Client: The target is an aldehyde dehydrogenase from Actinomycetes, possibly just one domain: MLMADHIVETTVPVTGVETEQDVVKCLQSLYDEFARLGLGQATFEITDEHTVLYIKHKDSIEPDLEAVDHALRAAGDYSIANT

The starting antibody Fv, numbered sequentially along each chain, is: VH: QVQLQESGPGLVAPSQSLSITCTVSGFSLTKHDVNWVRQPPGKGLEWLGMILADGGTPYNSALKSRLSISKDNSKSQVFLKMNSLHTDDTARYYCARTKNLALAYWGQGTTVTVSS VL: DIVLTQSPASLSASVGETVTITCRASGNVYDIFAWYQQKQGKSPQLLVYYADSLADGVPSRFSGSGSGTQYSLKINSLQPDDFGSYYCQHGREPSTFGGGTKLEIK

The predicted pose of the binder on its target:
């Protein structure tokens, strides 16, 4: 191999994820999709003003945000923020 | 500044009940979950249960029949009650608050000895 | 309930060595996974959250890795202050800890 993939992080603002229990529900749904989508890791940061989903993945793979949004909505009243 | 402090009875007789209070400051119990963890002398950590921001109380499956966790949001206090004590319940009892789904803030713990 | 099998239970090492502690989960924990250090007589302290994120103030010689059911904590270039006990934990409901690893100076 002449060049290794770099791991990058895509930042995704989300709506409805307010508690750590919301994060647990979202993580379960996302990870059920991640094997199918070829993505690596998801984490959440909850602040007083908003919540952000971080997706770590190879820079050669673009995250399918429509599938991510679908997984969030399947977990509950959660979605990618409209911005 | 997030702080947690446990207060308990020290010495308790077998078959009696244990009550421990966790007093918190620097955060609201309506927004954060609080966990209880114990450690018998010379042994590992054992998760006992938690009280969620919304008041739900998941428990350790093996201890569930003896445990009750409650809180008073206005007093910033979380309460652990354990019934039907055994000498094996001798341990240091901690309360801890999560951040990023991990126990980032711990109290100093309080030792409870169950002995006749 | 998900059981964590942590190994080794005890480990002797010299200052300057690199050590690895492992933890295997009996089911997927979705990287809701943490490592703690406990020095004798003190409360546990968080080292790693989300499997590989270092907690504030933790030296970069500590690193977490793994996913799914296999997780590791690596300590490069051991310092005298690193001796003590280490625990893994998953944050799925109900939460459980690994059995612990006592790291002793050789």
């Amino acid at each position: 191999m002449l060049m290794a993939d770099h791991i990058v992080e895509t930042t995704v603002p989300v709506t409805g994820v307010e508690t750590e229990q919301d994060v647990v529900k979202c993580l379960q749904s996302l990870y059920d999709e991640f094997a199918r989508l070829g993505l690596g890791q998801a984490t959440f940061e909850i602040t007083d003003e908003h919540t952000v989903l971080y997706i770590k993945h190879k820079d050669s793979i673009e995250p399918d945000l429509e599938a991510v949004d679908h997984a969030l909505r399947a977990a509950g009243d959660y979605s990618i923020a409209n911005t | 500044q997030v702080q947690l402090q446990e207060s308990g009875p020290g010495l308790v007789a077998p078959s009696q009940s244990l009550s421990i209070t966790c007093t918190v400051s620097g955060f609201s119990l309506t927004k954060h979950d609080v966990n209880w963890v114990r450690q018998p002398p010379g042994k590992g950590l054992e998760w006992l249960g938690m009280i969620l921001a919304d008041g739900g109380t998941p428990y350790n499956s093996a201890l569930k029949s003896r445990l009750s966790i409650s809180k008073d949001n206005s007093k910033s206090q979380v309460f652990l009650k354990m019934n039907s004590l055994h000498t094996d319940d001798t341990a240091r009892y901690y309360c801890a608050r999560t951040k990023n789904l991990a126990l980032a803030y711990w109290g100093q713990g309080t030792t409870v000895t169950v002995s006749s | 309930d998900i059981v964590l099998t942590q190994s080794p239970a005890s480990l002797s090492a010299s200052v300057g060595e690199t050590v690895t502690i492992t933890c295997r989960a009996s089911g997927n924990v979705y990287d809701i996974f943490a490592w703690y250090q406990q020095k004798q007589g003190k409360s546990p302290q968080l080292l790693v959250y989300y499997a590989d994120s270092l907690a504030d103030g933790v030296p970069s010689r500590f690193s977490g890795s793994g996913s799914g059911t296999q997780y590791s904590l690596k300590i490069n270039s051991l310092q005298p202050d690193d001796f003590g006990s280490y625990y893994c934990q998953h944050g799925r409901e109900p939460s459980t800890f690994g059995g612990g690893t006592k790291l002793e100076i050789k």

Consultant: All structures and outcomes here are computed predictions of the binding interface, not measurements.

Client: The first mutant combines H:Leu101 to Phe with L:Ala51 to Arg. The leucine packs against target Glu20, Val23 and Val24; the alanine grazes target Gln41. What is the expected outcome?

Consultant: Probably greatly diminished binding. No reliable pose emerges, so contacts cannot explain it, though either larger side chain might crowd the interface.

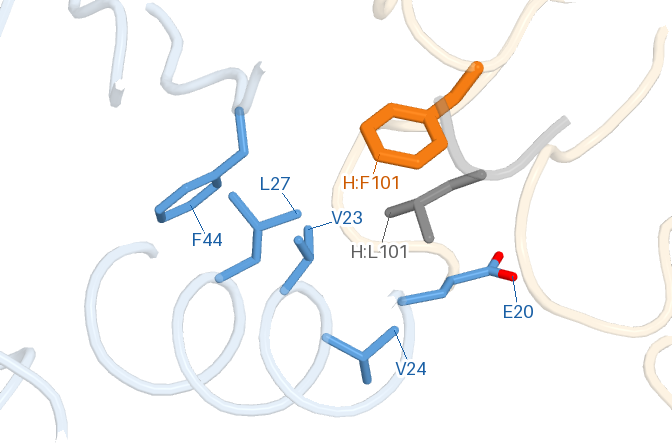
H:Leu101 to Phe near target Glu20, Val23 and Val24, with the old side chain gray, the new orange and target residues blue. These views use one predicted model apiece and draw its polar contacts as dashes; the text follows the consensus of the predictions, so the two can differ.

Client: Would L:Ala51 to Gln with L:Asp52 to Tyr hurt the grip? The aspartate forms a salt bridge with target Lys56.

Consultant: Yes, predicted binding weakens. L:Tyr52 hydrogen-bonds to target Gln41 and packs against it and Lys56, while L:Gln51 hardly engages. Hydrogen bonds to target Glu20 and Tyr31 disappear elsewhere, perhaps outweighing those gains.

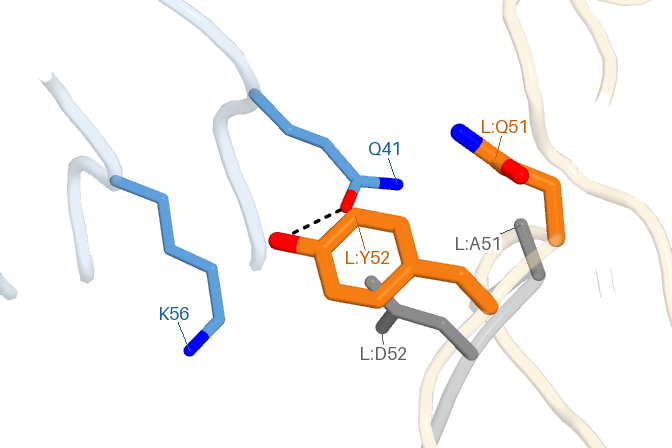
L:Asp52 to Tyr and L:Ala51 to Gln beside target Gln41 and Lys56.

Client: Characterise H:Leu101 to Asn with L:Arg92 to Ser. The leucine covers the target's two valines; the arginine brushes target Gln28.

Consultant: Unfavourable: modelled binding suffers. H:Asn101 adds hydrogen bonds to target Glu20 but leaves both valines, and L:Ser92 has no stable contact. Polar bonds seem a poor substitute for hydrophobic packing here.

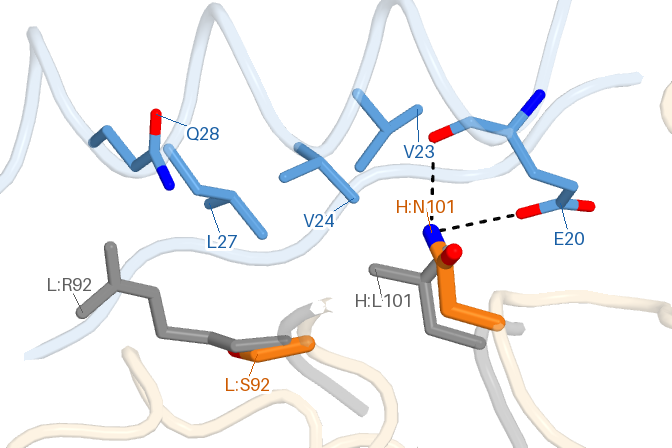
H:Leu101 to Asn and L:Arg92 to Ser near target Glu20, Val23, Val24 and Gln28.

Client: What is expected from L:Asp52 to Asn with L:Ser53 to Ile? The aspartate pairs with target Lys56; the serine has no consistent partner.

Consultant: Probably greatly improved binding, and this becomes the parent. The salt bridge goes, L:Asn52 only skims target Gln41 and Lys56, and L:Ile53 skims Thr43. Elsewhere, L:Arg92 gains a hydrogen bond to target Gln28, while H:Thr98 trades its bond to Glu20 for packing. These modest changes don't explain so large a gain.

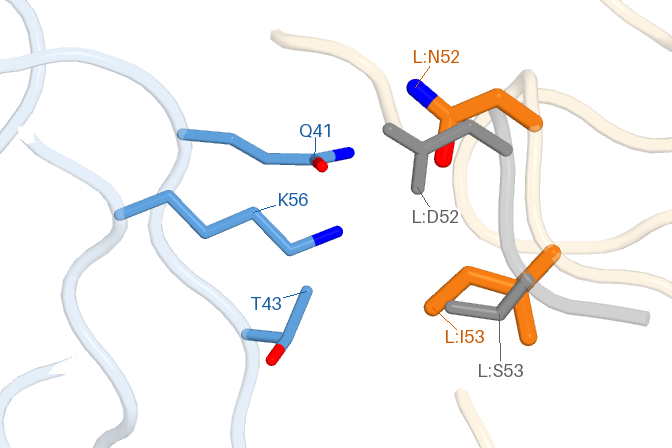
L:Asp52 to Asn and L:Ser53 to Ile beside target Gln41, Thr43 and Lys56.

Client: Would H:Leu101 to Phe with L:Ile32 to Leu hurt? Both old residues touch target Val24, and the isoleucine also meets Leu27.

Consultant: Yes, predicted binding falls below the parent's. H:Phe101 keeps the leucine's packing partners, but L:Leu32 loses target Val24, and contacts with Gln21 and Gln28 lapse elsewhere. Side-chain shape probably matters on this helix, beyond simple hydrophobicity.

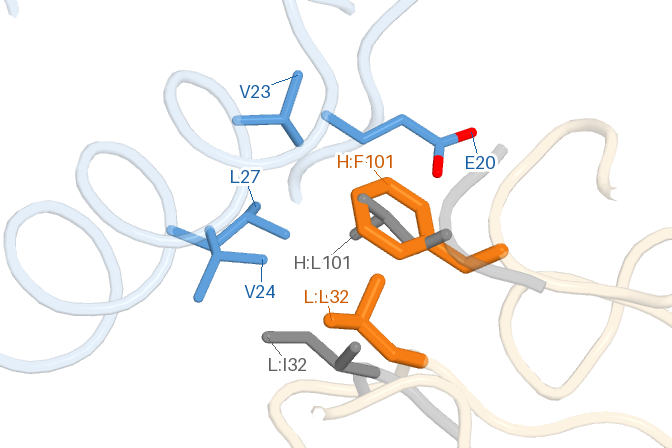
H:Leu101 to Phe and L:Ile32 to Leu against target Glu20, Val23, Val24 and Leu27.

Client: Characterise L:Asn52 to Trp with L:Arg92 to Tyr. The asparagine lightly touches target Gln41 and Lys56; the arginine hydrogen-bonds to Gln28.

Consultant: Unfavourable in the prediction. Both rings retain those partners and add packing, yet L:Asp31 loses target Tyr31 and L:Tyr50 loses its bond to Gln41. The added bulk may unsettle neighbouring contacts.

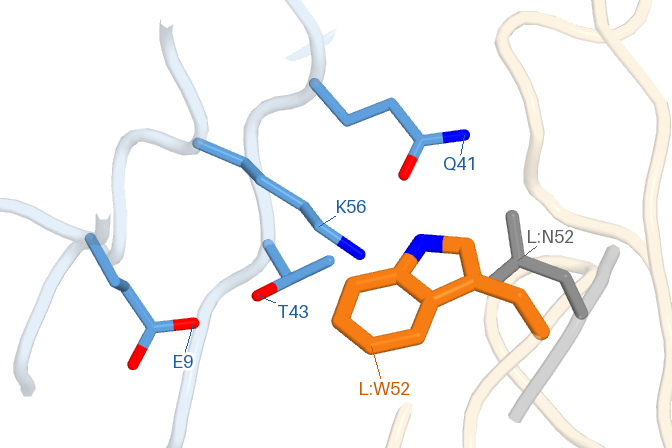
L:Asn52 to Trp near target Gln41, Thr43 and Lys56.

Client: What is the expected outcome of H:Lys99 to Val with L:Asp31 to Ser? The lysine grazes target Glu20; the aspartate hydrogen-bonds to and packs against target Tyr31.

Consultant: Probably diminished binding. H:Val99 still grazes Glu20, and L:Ser31 lets go of Tyr31, though L:Asn28 now packs there. Removing a positive charge near the target's glutamate could contribute, but neither mutation is isolated.

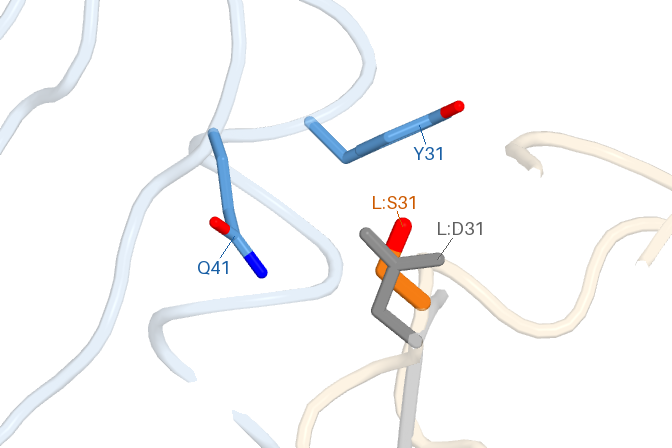
L:Asp31 to Ser near target Tyr31 and Gln41.

Client: Would H:Leu52 to Arg with H:Thr98 to Gln hurt? The old residues rest against target Gln21 and Glu20, respectively.

Consultant: No, predicted binding improves, making this the parent. H:Arg52 keeps the Gln21 packing, and H:Gln98 hydrogen-bonds to Glu20. A donor for that carboxylate plausibly helps, as might the added positive charge.

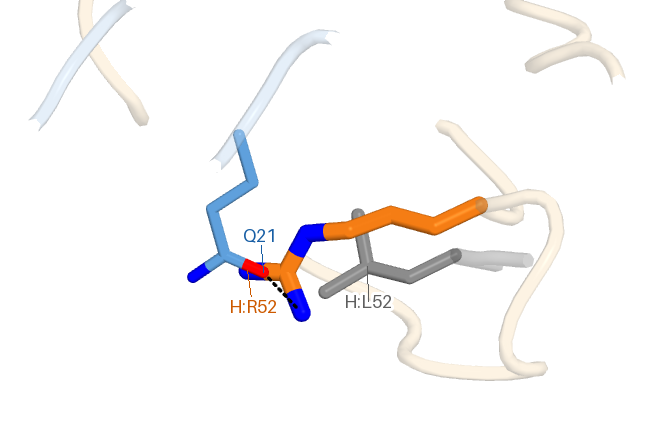
H:Leu52 to Arg beside target Gln21.

Client: Characterise H:Ala53 to Leu with L:Asp31 to Gly. The alanine has no stable contact; the aspartate still bonds to target Tyr31.

Consultant: Neutral: modelled binding is essentially unaltered, so the parent stays. H:Leu53 packs against target Thr19, while L:Gly31 gives up Tyr31. The effects may cancel, or both may be small.

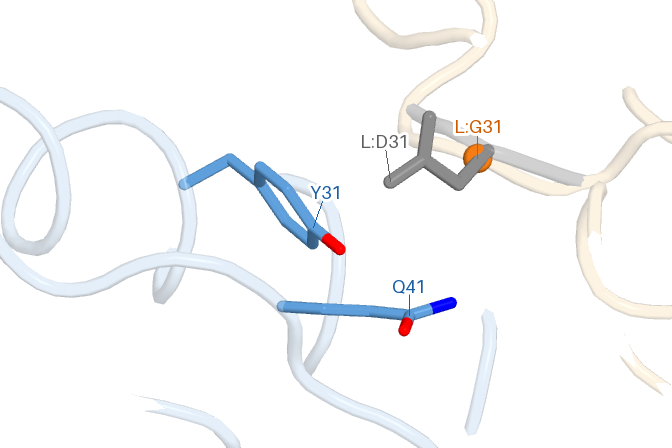
L:Asp31 to Gly near target Tyr31 and Gln41.

Client: What is expected from H:Leu101 to Gly with L:Asp31 to Gly? Here the leucine packs against target Glu20 and Val24, and the aspartate against Tyr31.

Consultant: Probably greatly diminished binding. H:Gly101 keeps only a backbone bond to Glu20, and L:Gly31 scarcely reaches Tyr31. The pose shifts, gaining heavy-chain contacts but shedding light-chain ones. Since L:Gly31 was tolerated in the previous mutant, the missing leucine is the likelier cause.

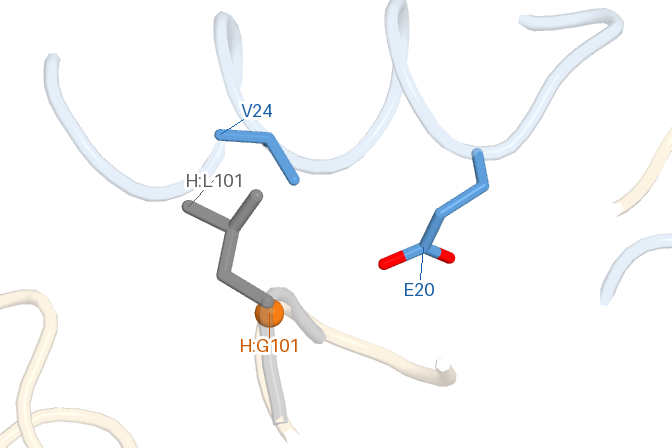
H:Leu101 to Gly near target Glu20 and Val24, with the old binder superimposed on the new pose.

Client: Would H:Gln98 to Ser with L:Tyr30 to Leu hurt? The glutamine bonds to target Glu20; the tyrosine lies against target Gln28 and Tyr31.

Consultant: No, predicted binding improves, and both mutations carry forward. H:Ser98 keeps the bond, and the H:Lys99 backbone adds another to Glu20. L:Leu30 reaches target Leu27 as well, plausibly extending the hydrophobic seam. L:Asn28 takes over target Tyr31 from L:Asp31.

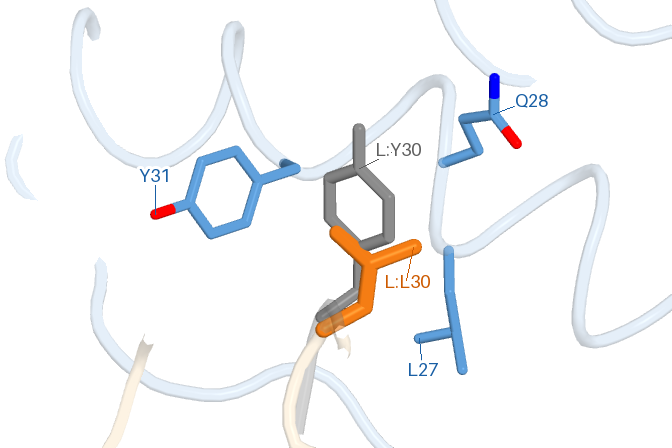
L:Tyr30 to Leu against target Leu27, Gln28 and Tyr31.

Client: Characterise H:Ala53 to Thr with L:Tyr50 to Asn. The alanine lacks a partner. The tyrosine packs against target Thr43 and hydrogen-bonds to the Phe44 backbone, while its own backbone bonds to Gln41.

Consultant: Strongly unfavourable in the prediction. L:Asn50 retains only the Thr43 packing, and H:Thr53 just brushes target Thr19. Asparagine is probably too short to bridge the target's strand as tyrosine does.

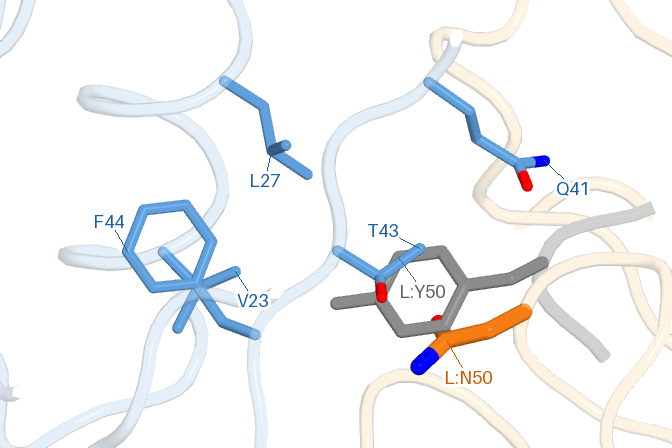
L:Tyr50 to Asn near target Gln41, Thr43 and Phe44.

Client: What is the expected outcome of L:Asp31 to Asn with L:Arg92 to Gly? The aspartate now merely grazes target Gln41; the arginine bonds to Gln28.

Consultant: Probably diminished binding. L:Asn31 touches target Tyr31 and Gln41 lightly, L:Gly92 loses Gln28, and L:Asn52 drops a hydrogen bond it makes to Lys56 in this parent. Those lost bonds may account for it.

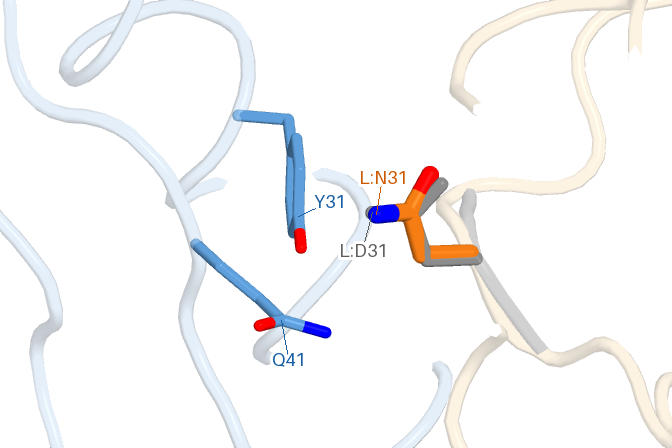
L:Asp31 to Asn near target Tyr31 and Gln41.

Client: Would L:Leu30 to Tyr with L:Asp31 to Asn hurt? The leucine spans target Leu27, Gln28 and Tyr31; the aspartate skims Gln41.

Consultant: Yes, modelled binding weakens. L:Tyr30 misses Leu27, and although L:Asn31 packs against target Tyr31, L:Asn28 loses its bond there. This is consistent with leucine fitting better, but L:Asn31 appears in both of these weaker mutants and may contribute.

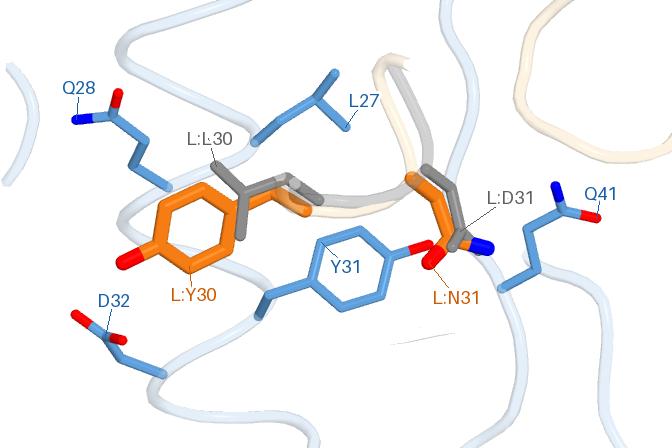
L:Leu30 to Tyr and L:Asp31 to Asn near target Leu27, Gln28, Tyr31 and Gln41.

Client: Characterise L:Asn52 to Met with L:Ile53 to Glu. The asparagine hydrogen-bonds to target Gln41 and Lys56; the isoleucine brushes Thr43 and Lys56.

Consultant: Unfavourable: predicted binding suffers. L:Glu53 forms a salt bridge with Lys56, but L:Met52 only grazes Gln41. An exposed ion pair may not repay the lost hydrogen bonds.

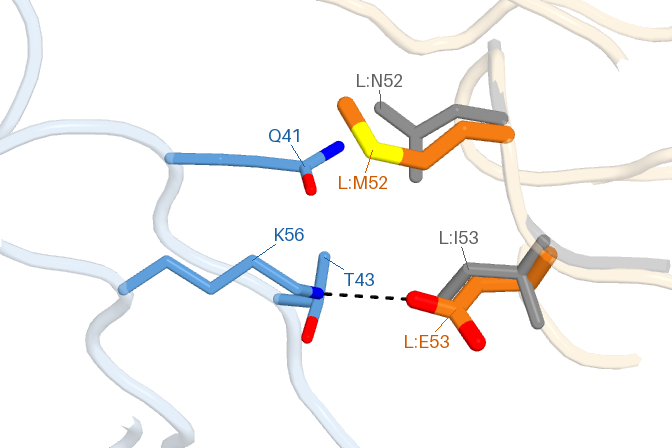
L:Asn52 to Met and L:Ile53 to Glu beside target Gln41, Thr43 and Lys56.

Client: Which design is best overall?

Consultant: The current parent, carrying H:Arg52, H:Ser98, L:Leu30, L:Asn52 and L:Ile53. Its modelled interface is confident, and it is predicted to bind far better than the start: VH: QVQLQESGPGLVAPSQSLSITCTVSGFSLTKHDVNWVRQPPGKGLEWLGMIRADGGTPYNSALKSRLSISKDNSKSQVFLKMNSLHTDDTARYYCARSKNLALAYWGQGTTVTVSS VL: DIVLTQSPASLSASVGETVTITCRASGNVLDIFAWYQQKQGKSPQLLVYYANILADGVPSRFSGSGSGTQYSLKINSLQPDDFGSYYCQHGREPSTFGGGTKLEIK

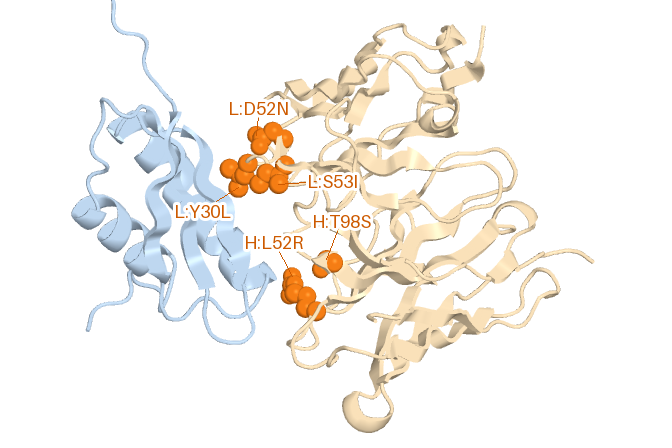
The final complex, with the target pale blue, the binder pale orange and side chains differing from the start as orange spheres.

Client: What does this target want from a binder?

Consultant: The predictions favour aliphatic side chains along its helix: H:Leu101 over target Val23 and Val24, L:Ile32 over Val24 and Leu27, and L:Leu30 from Leu27 to Tyr31. Target Glu20 suits hydrogen-bond donors, supplied by H:Ser98 and the following loop backbone. L:Asn28 and L:Arg92 add bonds to target Tyr31 and Gln28. On the strand side, they favour the long reach of L:Tyr50 to target Phe44 and a small neutral amide, L:Asn52, between Gln41 and Lys56.

They disfavour glycine, asparagine or phenylalanine at H:101, shortening L:Tyr50, bulky residues at L:52, and seeking a Lys56 salt bridge at the expense of neighbouring bonds. Because the mutations come in pairs, each individual preference remains an inference.